Q: The target is peptide-methionine (S)-S-oxide reductase from Bacillaceae, and the binder is a 67-residue minibinder.
Target sequence: MERAVFGASEFFSQKAFITCLRGIEYVQIGHLKGANVNIVEIWFNPWKISYKDLVELFFDLHDPTFREGQQFKNHSFIFFSNVNQLKVAKQKKNELKLIFKHEIITEITPVWEHFSSLEEIKLIL
Starting binder: MSRRMSREEFRELKEFVIERFGPDSEAAQILLAQLGEQPAEPADELIRRVGRAFIRWMRRRLREAAR

Predicted starting complex, target first:
Amino acid sequence: MERAVFGASEFFSQKAFITCLRGIEYVQIGHLKGANVNIVEIWFNPWKISYKDLVELFFDLHDPTFREGQQFKNHSFIFFSNVNQLKVAKQKKNELKLIFKHEIITEITPVWEHFSSLEEIKLIL
Amino acid sequence: MSRRMSREEFRELKEFVIERFGPDSEAAQILLAQLGEQPAEPADELIRRVGRAFIRWMRRRLREAAR
């Protein structure tokens, strides 16, 4: 069992769909108040669905080039739990840069110790 | 406890954090303080320490923006 953590407003609208995918154990939702973005924690079986598949789904379910006006607030996050996740996320973002007309704004950043309880993310921030 | 981070994994994380946050950032300094090519602490604990540095940075920015 492995976890993946993402942030994107449109991604949360797909919670019911994601929960029904083969290999998804459960989905937990939180909110990152400073970035005004929803955070999703996905627990998955890597033998049934890969982290790469989840990253592809993440990018498919929202616009990773969307900027709100001229603000620099990111609306797209990947929070990596291990270095393999970092490598996969970086590789996919680089691939998409070759396809999209606009900048891929997705922020890739490490998780912290409270990702089993996303309610604490809202309280901390 | 999880396993130790491999030398290759540590190099990748360090390069990423330095590029993203700069060599003088708290996150980068956590990694640069590790002696040798392989950190002794468990990989998941090291990543969480770097993540806490990110959260402190974000909280500071949010407070400055809120005025």
């Amino acid at each position: 069992m492995e976890r993946a953590v993402f942030g994107a407003s449109e991604f949360f609208s797909q919670k019911a769909f994601i929960t029904c995918l083969r290999g998804i154990e459960y989905v937990q939702i939180g909110h990152l108040k400073g970035a005004n973005v929803n955070i999703v924690e996905i627990w998955f079986n890597p033998w049934k669905i890969s982290y790469k598949d989840l990253v592809e789904l993440f990018f498919d379910l929202h616009d990773p080039t969307f900027r709100e006006g001229q603000q620099f607030k990111n609306h797209s996050f990947i929070f990596f739990s291990n270095v393999n996740q970092l490598k996969v996320a970086k590789q996919k973002k680089n691939e998409l840069k070759l396809i999209f007309k606009h900048e891929i704004i997705t922020e890739i950043t490490p998780v912290w110790e409270h990702f089993s309880s996303l309610e604490e993310i809202k309280l901390i921030l | 406890m999880s396993r130790r981070m491999s030398r290759e994994e540590f190099r990748e994380l360090k390069e990423f954090v330095i590029e993203r946050f700069g060599p003088d950032s708290e996150a980068a300094q956590i990694l640069l303080a590790q002696l040798g090519e392989q950190p002794a602490e468990p990989a998941d604990e090291l990543i969480r320490r770097v993540g806490r540095a990110f959260i402190r940075w974000m909280r500071r920015r949010l407070r400055e923006a809120a005025r």
What is the evidence here?

A: Structures and binding outcomes alike are computed by a structure prediction model; none is measured.

Q: The first variant changes binder leucine 13 to phenylalanine. Leu13 sits on the first helix and packs against the target's Phe80. How does it fare?

A: It ranks level with the starting design, so the start remains the incumbent. Phe13 still packs on Phe80, while binder Met58 and Leu62 pick up contacts with target Leu32 and Phe72. One hydrophobic side chain replaces another, which probably explains why so little changes.

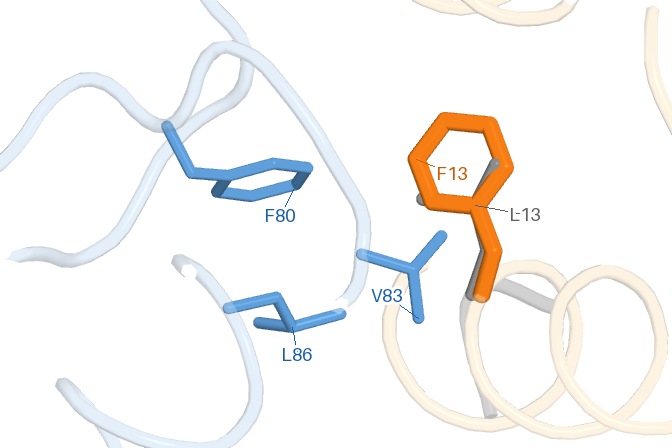
Leucine 13 to phenylalanine near target Phe80, Val83 and Leu86, with the old side chain gray, the new one orange and the target blue. Dashes in these pictures mark polar contacts in a single prediction; only those that persist from model to model count as bonds in the text.

Q: Next come two substitutions on the third helix: isoleucine 47 to valine and valine 50 to tyrosine. Ile47 packs on target Asn82, and Val50 on Pro110. What happens?

A: The variant ranks far lower, and the incumbent stays. The model finds no reliable placement for it, so there are no new contacts to read. Tyrosine's size and polarity may suit the spot by Pro110 poorly, but the pair can't be separated.

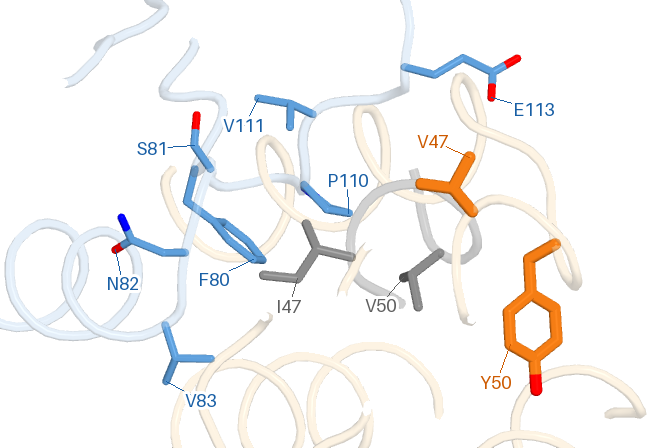
Isoleucine 47 to valine and valine 50 to tyrosine, laid onto the earlier design's pose near target Asn82 and Pro110.

Q: The same two positions can change differently: isoleucine 47 to serine and valine 50 to methionine, again replacing the contacts with Asn82 and Pro110. Is the result any different?

A: It is another large predicted loss, again without a dependable pose, and the incumbent is unchanged. Serine gives up most of isoleucine's hydrophobic bulk, a plausible cause, though methionine 50 could share the blame.

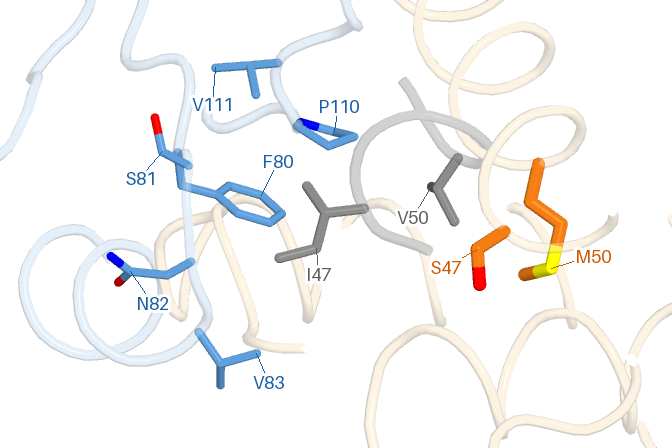
Isoleucine 47 to serine and valine 50 to methionine, laid onto the earlier design's pose near target Asn82 and Pro110.

Q: Now leucine 13 becomes tryptophan and, on the third helix, phenylalanine 54 becomes tyrosine. Leu13 rests on Phe80; Phe54 packs on target Thr109. Where does this rank?

A: Far worse than the incumbent, which carries on. The complex isn't confidently placed, so any new contacts are unknown. Tryptophan's extra bulk and tyrosine's added hydroxyl are both possible causes, and nothing here tells them apart.

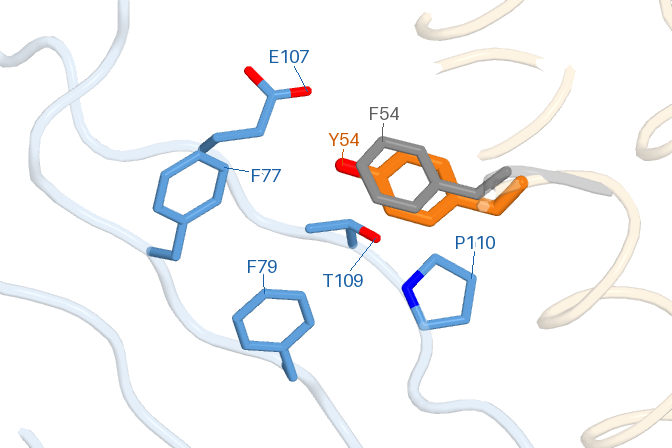
Phenylalanine 54 to tyrosine, laid onto the earlier design's pose near target Phe77, Thr109 and Pro110.

Q: What if glutamate 8 becomes lysine and phenylalanine 54 becomes aspartate? Glu8, on the first helix, only grazes target Lys87, while Phe54 packs on Thr109.

A: This variant also far underperforms the incumbent in silico and isn't adopted. Its binding pose is too uncertain to interpret. Aspartate swaps a large aromatic ring for a small charged group, which likely costs packing, but lysine 8 may contribute by bringing a positive charge towards Lys87.

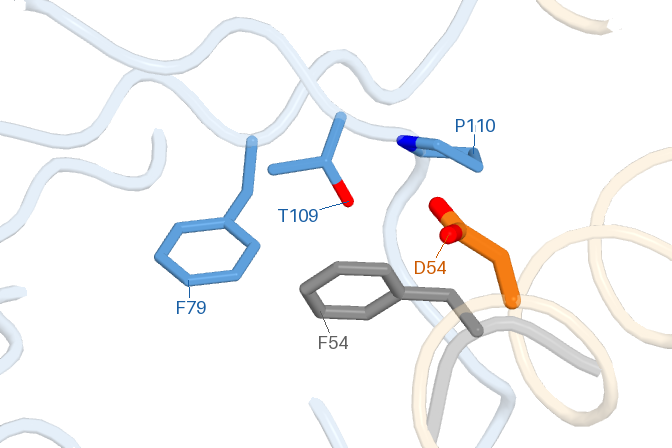
Phenylalanine 54 to aspartate, laid onto the earlier design's pose near target Phe79, Thr109 and Pro110.

Q: Consider a single substitution, phenylalanine 16 to tryptophan. Phe16 is on the first helix and packs on target Phe80, Leu86, Lys90 and Ile108. Does a larger aromatic help?

A: No: there is a plain predicted loss, and Phe16 is retained. Trp16 keeps Leu86, Lys90 and Ile108 and adds a hydrogen bond to the backbone of Ile108, but it no longer packs on Phe80. The larger ring probably fits this pocket less well, and the added bond doesn't make up for it.

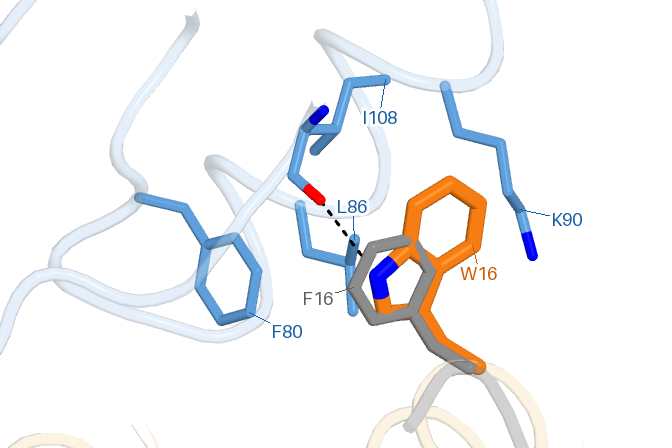
Phenylalanine 16 to tryptophan beside target Phe80, Leu86, Lys90 and Ile108.

Q: Then arginine 59 to alanine, on the third helix. Arg59 packs on target Ile124. What does trimming it do?

A: The variant ranks better and becomes the incumbent. Ala59 has only a slight contact with Leu125, while binder Arg48 now hydrogen-bonds to His114 and Arg52 to the backbone of Trp112. A long, charged side chain is perhaps a poor match for hydrophobic Ile124.

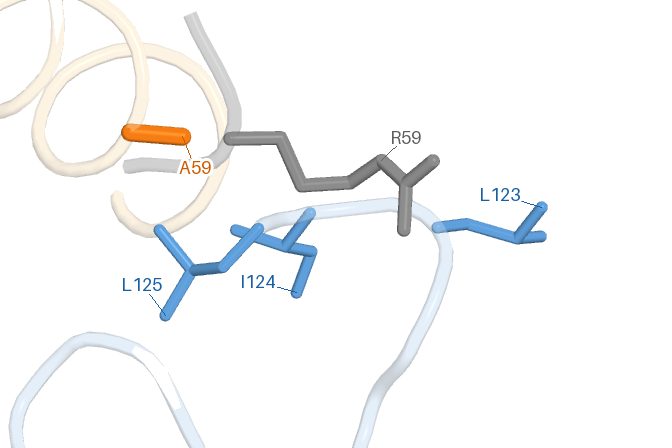
Arginine 59 to alanine near target Leu123, Ile124 and Leu125.

Q: With Ala59 in place, leucine 62 becomes glutamate. Leu62 lies further along the third helix and packs on target Gly34. How does the charged residue do?

A: It ranks lower, so Leu62 stays. Glu62 scarcely meets Gly34, and the hydrogen bonds from Arg48 and Arg52 disappear; Arg52 also shifts its packing from Trp112 to Glu113. Giving up a hydrophobic side chain for a charged one is the likeliest cost.

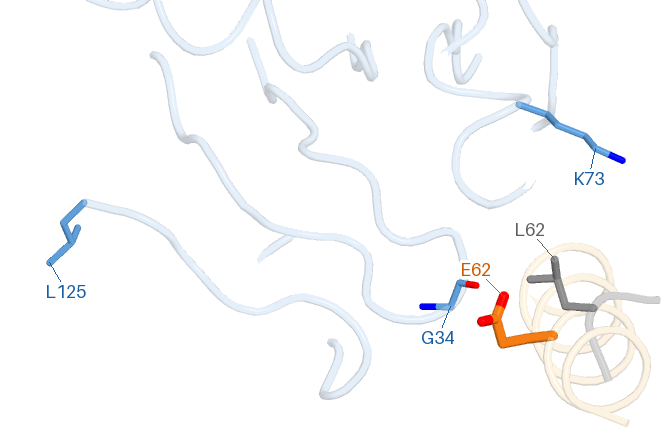
Leucine 62 to glutamate near target Gly34, Lys73 and Leu125.

Q: Arginine 48 to methionine is next. On the third helix, Arg48 packs on target Trp112 and Glu113 and hydrogen-bonds to His114. What becomes of those contacts?

A: The variant outperforms the incumbent in silico and replaces it. Met48 packs on Trp112, Glu113 and His114, though the hydrogen bond is gone, and neighbouring Ile47 gains contact with Phe80. An uncharged, hydrophobic side chain may simply suit the surface around Trp112 better.

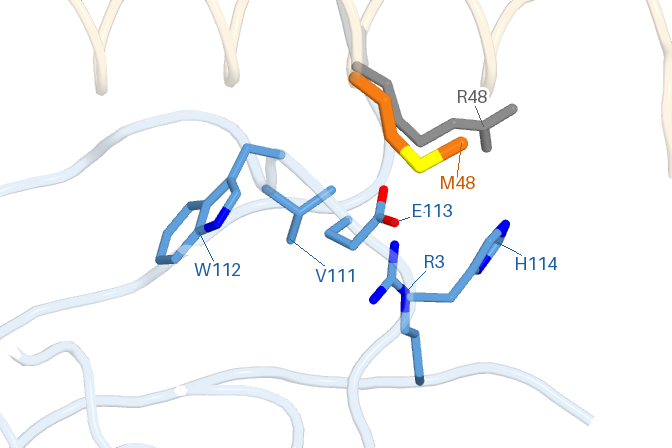
Arginine 48 to methionine near target Trp112, Glu113 and His114.

Q: On that background, glutamate 12 becomes tyrosine and isoleucine 47 becomes alanine. Glu12, on the first helix, packs on Lys87; Ile47 now packs on Phe80, Ser81, Asn82 and Pro110. What follows?

A: A large predicted loss, with no pose to trust; the Met48 design remains the incumbent. Alanine removes much of the hydrophobic bulk that reached four target residues, which could well matter. Losing Glu12's negative charge beside Lys87 may matter too, and the two effects can't be divided.

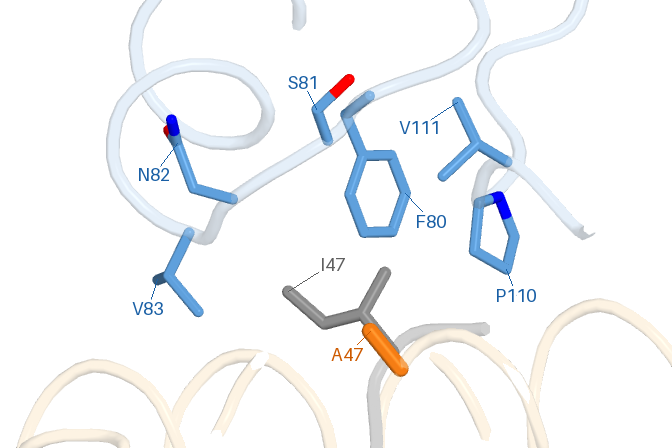
Isoleucine 47 to alanine, laid onto the earlier design's pose near target Phe80, Ser81, Asn82 and Pro110.

Q: Two more third-helix substitutions arrive together: isoleucine 55 to lysine and methionine 58 to phenylalanine. Ile55 packs on Trp112, and Met58 on Leu32 and Ala35. How do they rank?

A: Higher, and both are carried forward. Lys55 still packs on Trp112 and adds a salt bridge with Glu113. Phe58 gives up Leu32, keeps Ala35 and reaches His75, Phe77 and Trp112. Opposite charges and added aromatic packing plausibly help, though the pair shares the credit. The gain comes despite Met48 and Arg52 losing their contacts with Trp112.

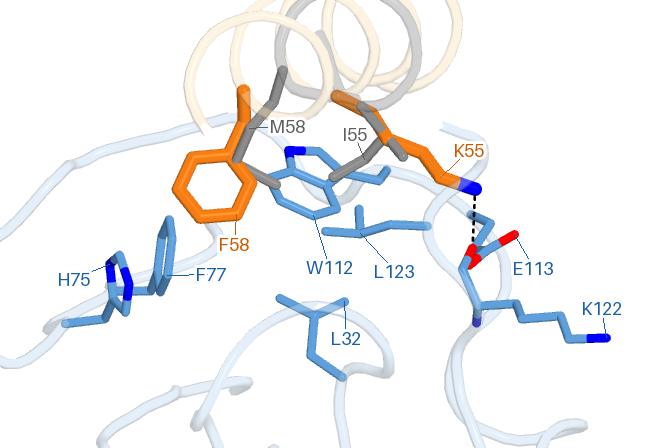
Isoleucine 55 to lysine and methionine 58 to phenylalanine near target His75, Phe77, Trp112 and Glu113.

Q: Back on the first helix, arginine 20 to tyrosine. Arg20 forms a salt bridge with target Glu107. Can tyrosine stand in?

A: Not in these predictions: the variant ranks far lower, and Arg20 stays. Tyr20 does hydrogen-bond to Glu107, and binder Arg61 forms a salt bridge with the same residue, yet neither rescues the ranking. Tyrosine lacks the positive charge that complements Glu107, a likely part of the loss.

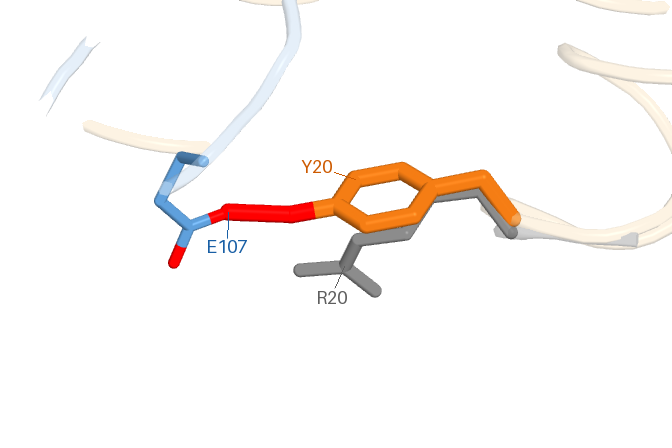
Arginine 20 to tyrosine beside target Glu107.

Q: Phenylalanine 54 to leucine comes alone this time. Phe54 now packs on both Thr109 and Pro110. Is another hydrophobic residue enough?

A: It far underperforms the incumbent in silico, and Phe54 is kept. The model can't settle on a pose. Leucine remains hydrophobic but lacks the aromatic ring, so the ring itself appears to matter here.

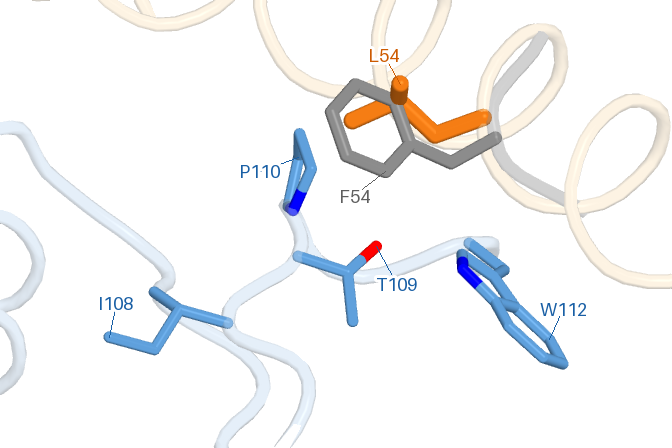
Phenylalanine 54 to leucine, laid onto the earlier design's pose near target Thr109, Pro110 and Trp112.

Q: Leucine 13 to phenylalanine returns, now in the improved background. Leu13 still packs on Phe80. Does the outcome repeat?

A: It doesn't. This time the predicted loss is large and the pose unreliable, so Leu13 remains. The contacts don't explain why a substitution that was neutral in the starting design fails here; its effect evidently depends on the surrounding sequence.

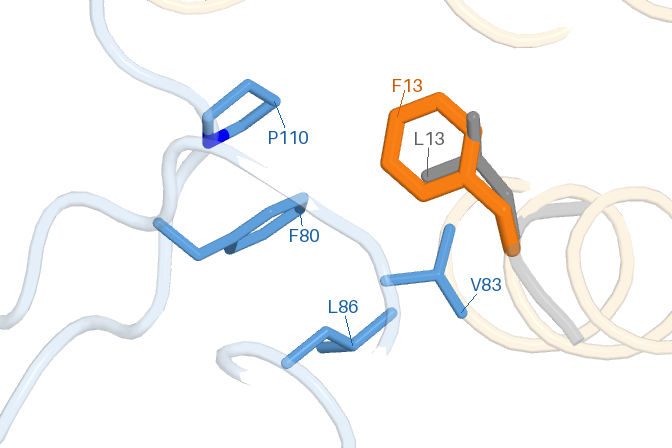
Leucine 13 to phenylalanine, laid onto the earlier design's pose near target Phe80, Val83 and Leu86.

Q: What about alanine 59 to proline? Ala59 has no steady contact with the target.

A: The variant ranks far worse, without a credible pose, and Ala59 stays. Proline tends to disrupt helices, so the likely damage is to the third helix itself rather than to a contact at this position.

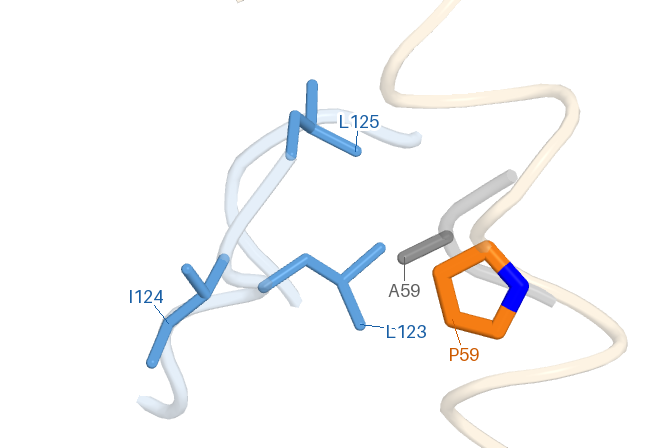
Alanine 59 to proline, laid onto the earlier design's pose near target Leu123, Ile124 and Leu125.

Q: Another pair: arginine 20 to glutamine and phenylalanine 54 to tryptophan. Arg20 holds its salt bridge with Glu107; Phe54 packs on Thr109 and Pro110. What do the predictions say?

A: They show a plain loss, and the incumbent stands. Gln20 has no steady contact. Trp54 packs on Phe77, Phe79, Thr109 and Trp112 but not Pro110. Arg61 gains a salt bridge with Glu107, while Lys55 loses its own with Glu113. Losing Arg20's charge is a reasonable suspect, but Trp54 can't be cleared.

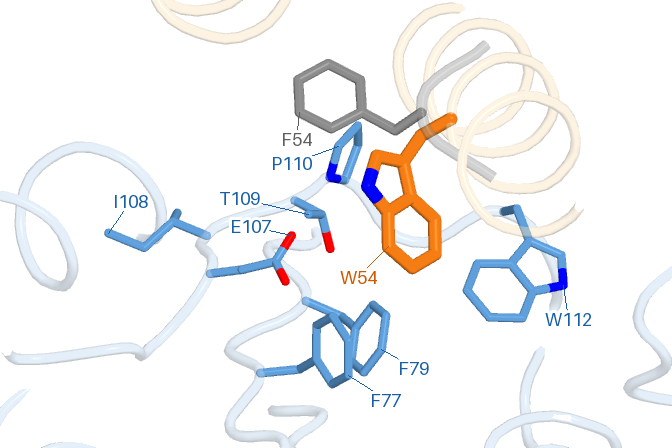
Phenylalanine 54 to tryptophan near target Phe77, Phe79, Thr109, Pro110 and Trp112.

Q: Which design ends up best?

A: The one carrying arginine 48 to methionine, isoleucine 55 to lysine, methionine 58 to phenylalanine and arginine 59 to alanine. It ranks far better than the start, with a confidently predicted interface.
Final binder: MSRRMSREEFRELKEFVIERFGPDSEAAQILLAQLGEQPAEPADELIMRVGRAFKRWFARRLREAAR

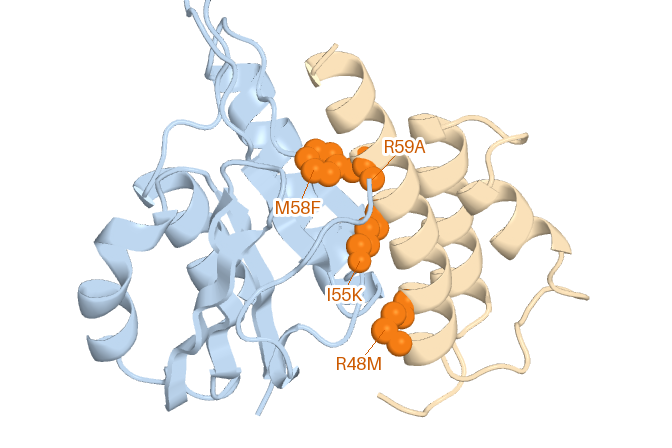
The whole final complex, with the target pale blue, the binder pale orange and the changed side chains as orange spheres.

Q: What, then, does this target want from a binder?

A: The predictions favor a hydrophobic core with well-placed charges around it. On the first helix, Phe16 suits the pocket formed by Phe80, Leu86, Lys90 and Ile108 better than tryptophan. Leu13 is the safer choice against Phe80, since phenylalanine is tolerated only in the starting background. Arg20 should keep its positive charge facing Glu107.

On the third helix, Phe54 is best left alone: leucine fails by itself, and tyrosine, aspartate and tryptophan all appear in losing pairs. Ile47 and Val50 also look worth keeping, although their substitutions were only tried in combination. Around Trp112 and Glu113, methionine at 48 is favored, as are lysine at 55 and phenylalanine at 58 as a pair. Position 59 favors small alanine over arginine, and position 62 prefers leucine to glutamate.

The things to avoid are proline within the third helix, a negative charge at position 62, loss of the positive charge at position 20, and the assumption that a substitution harmless in one background will stay harmless in another.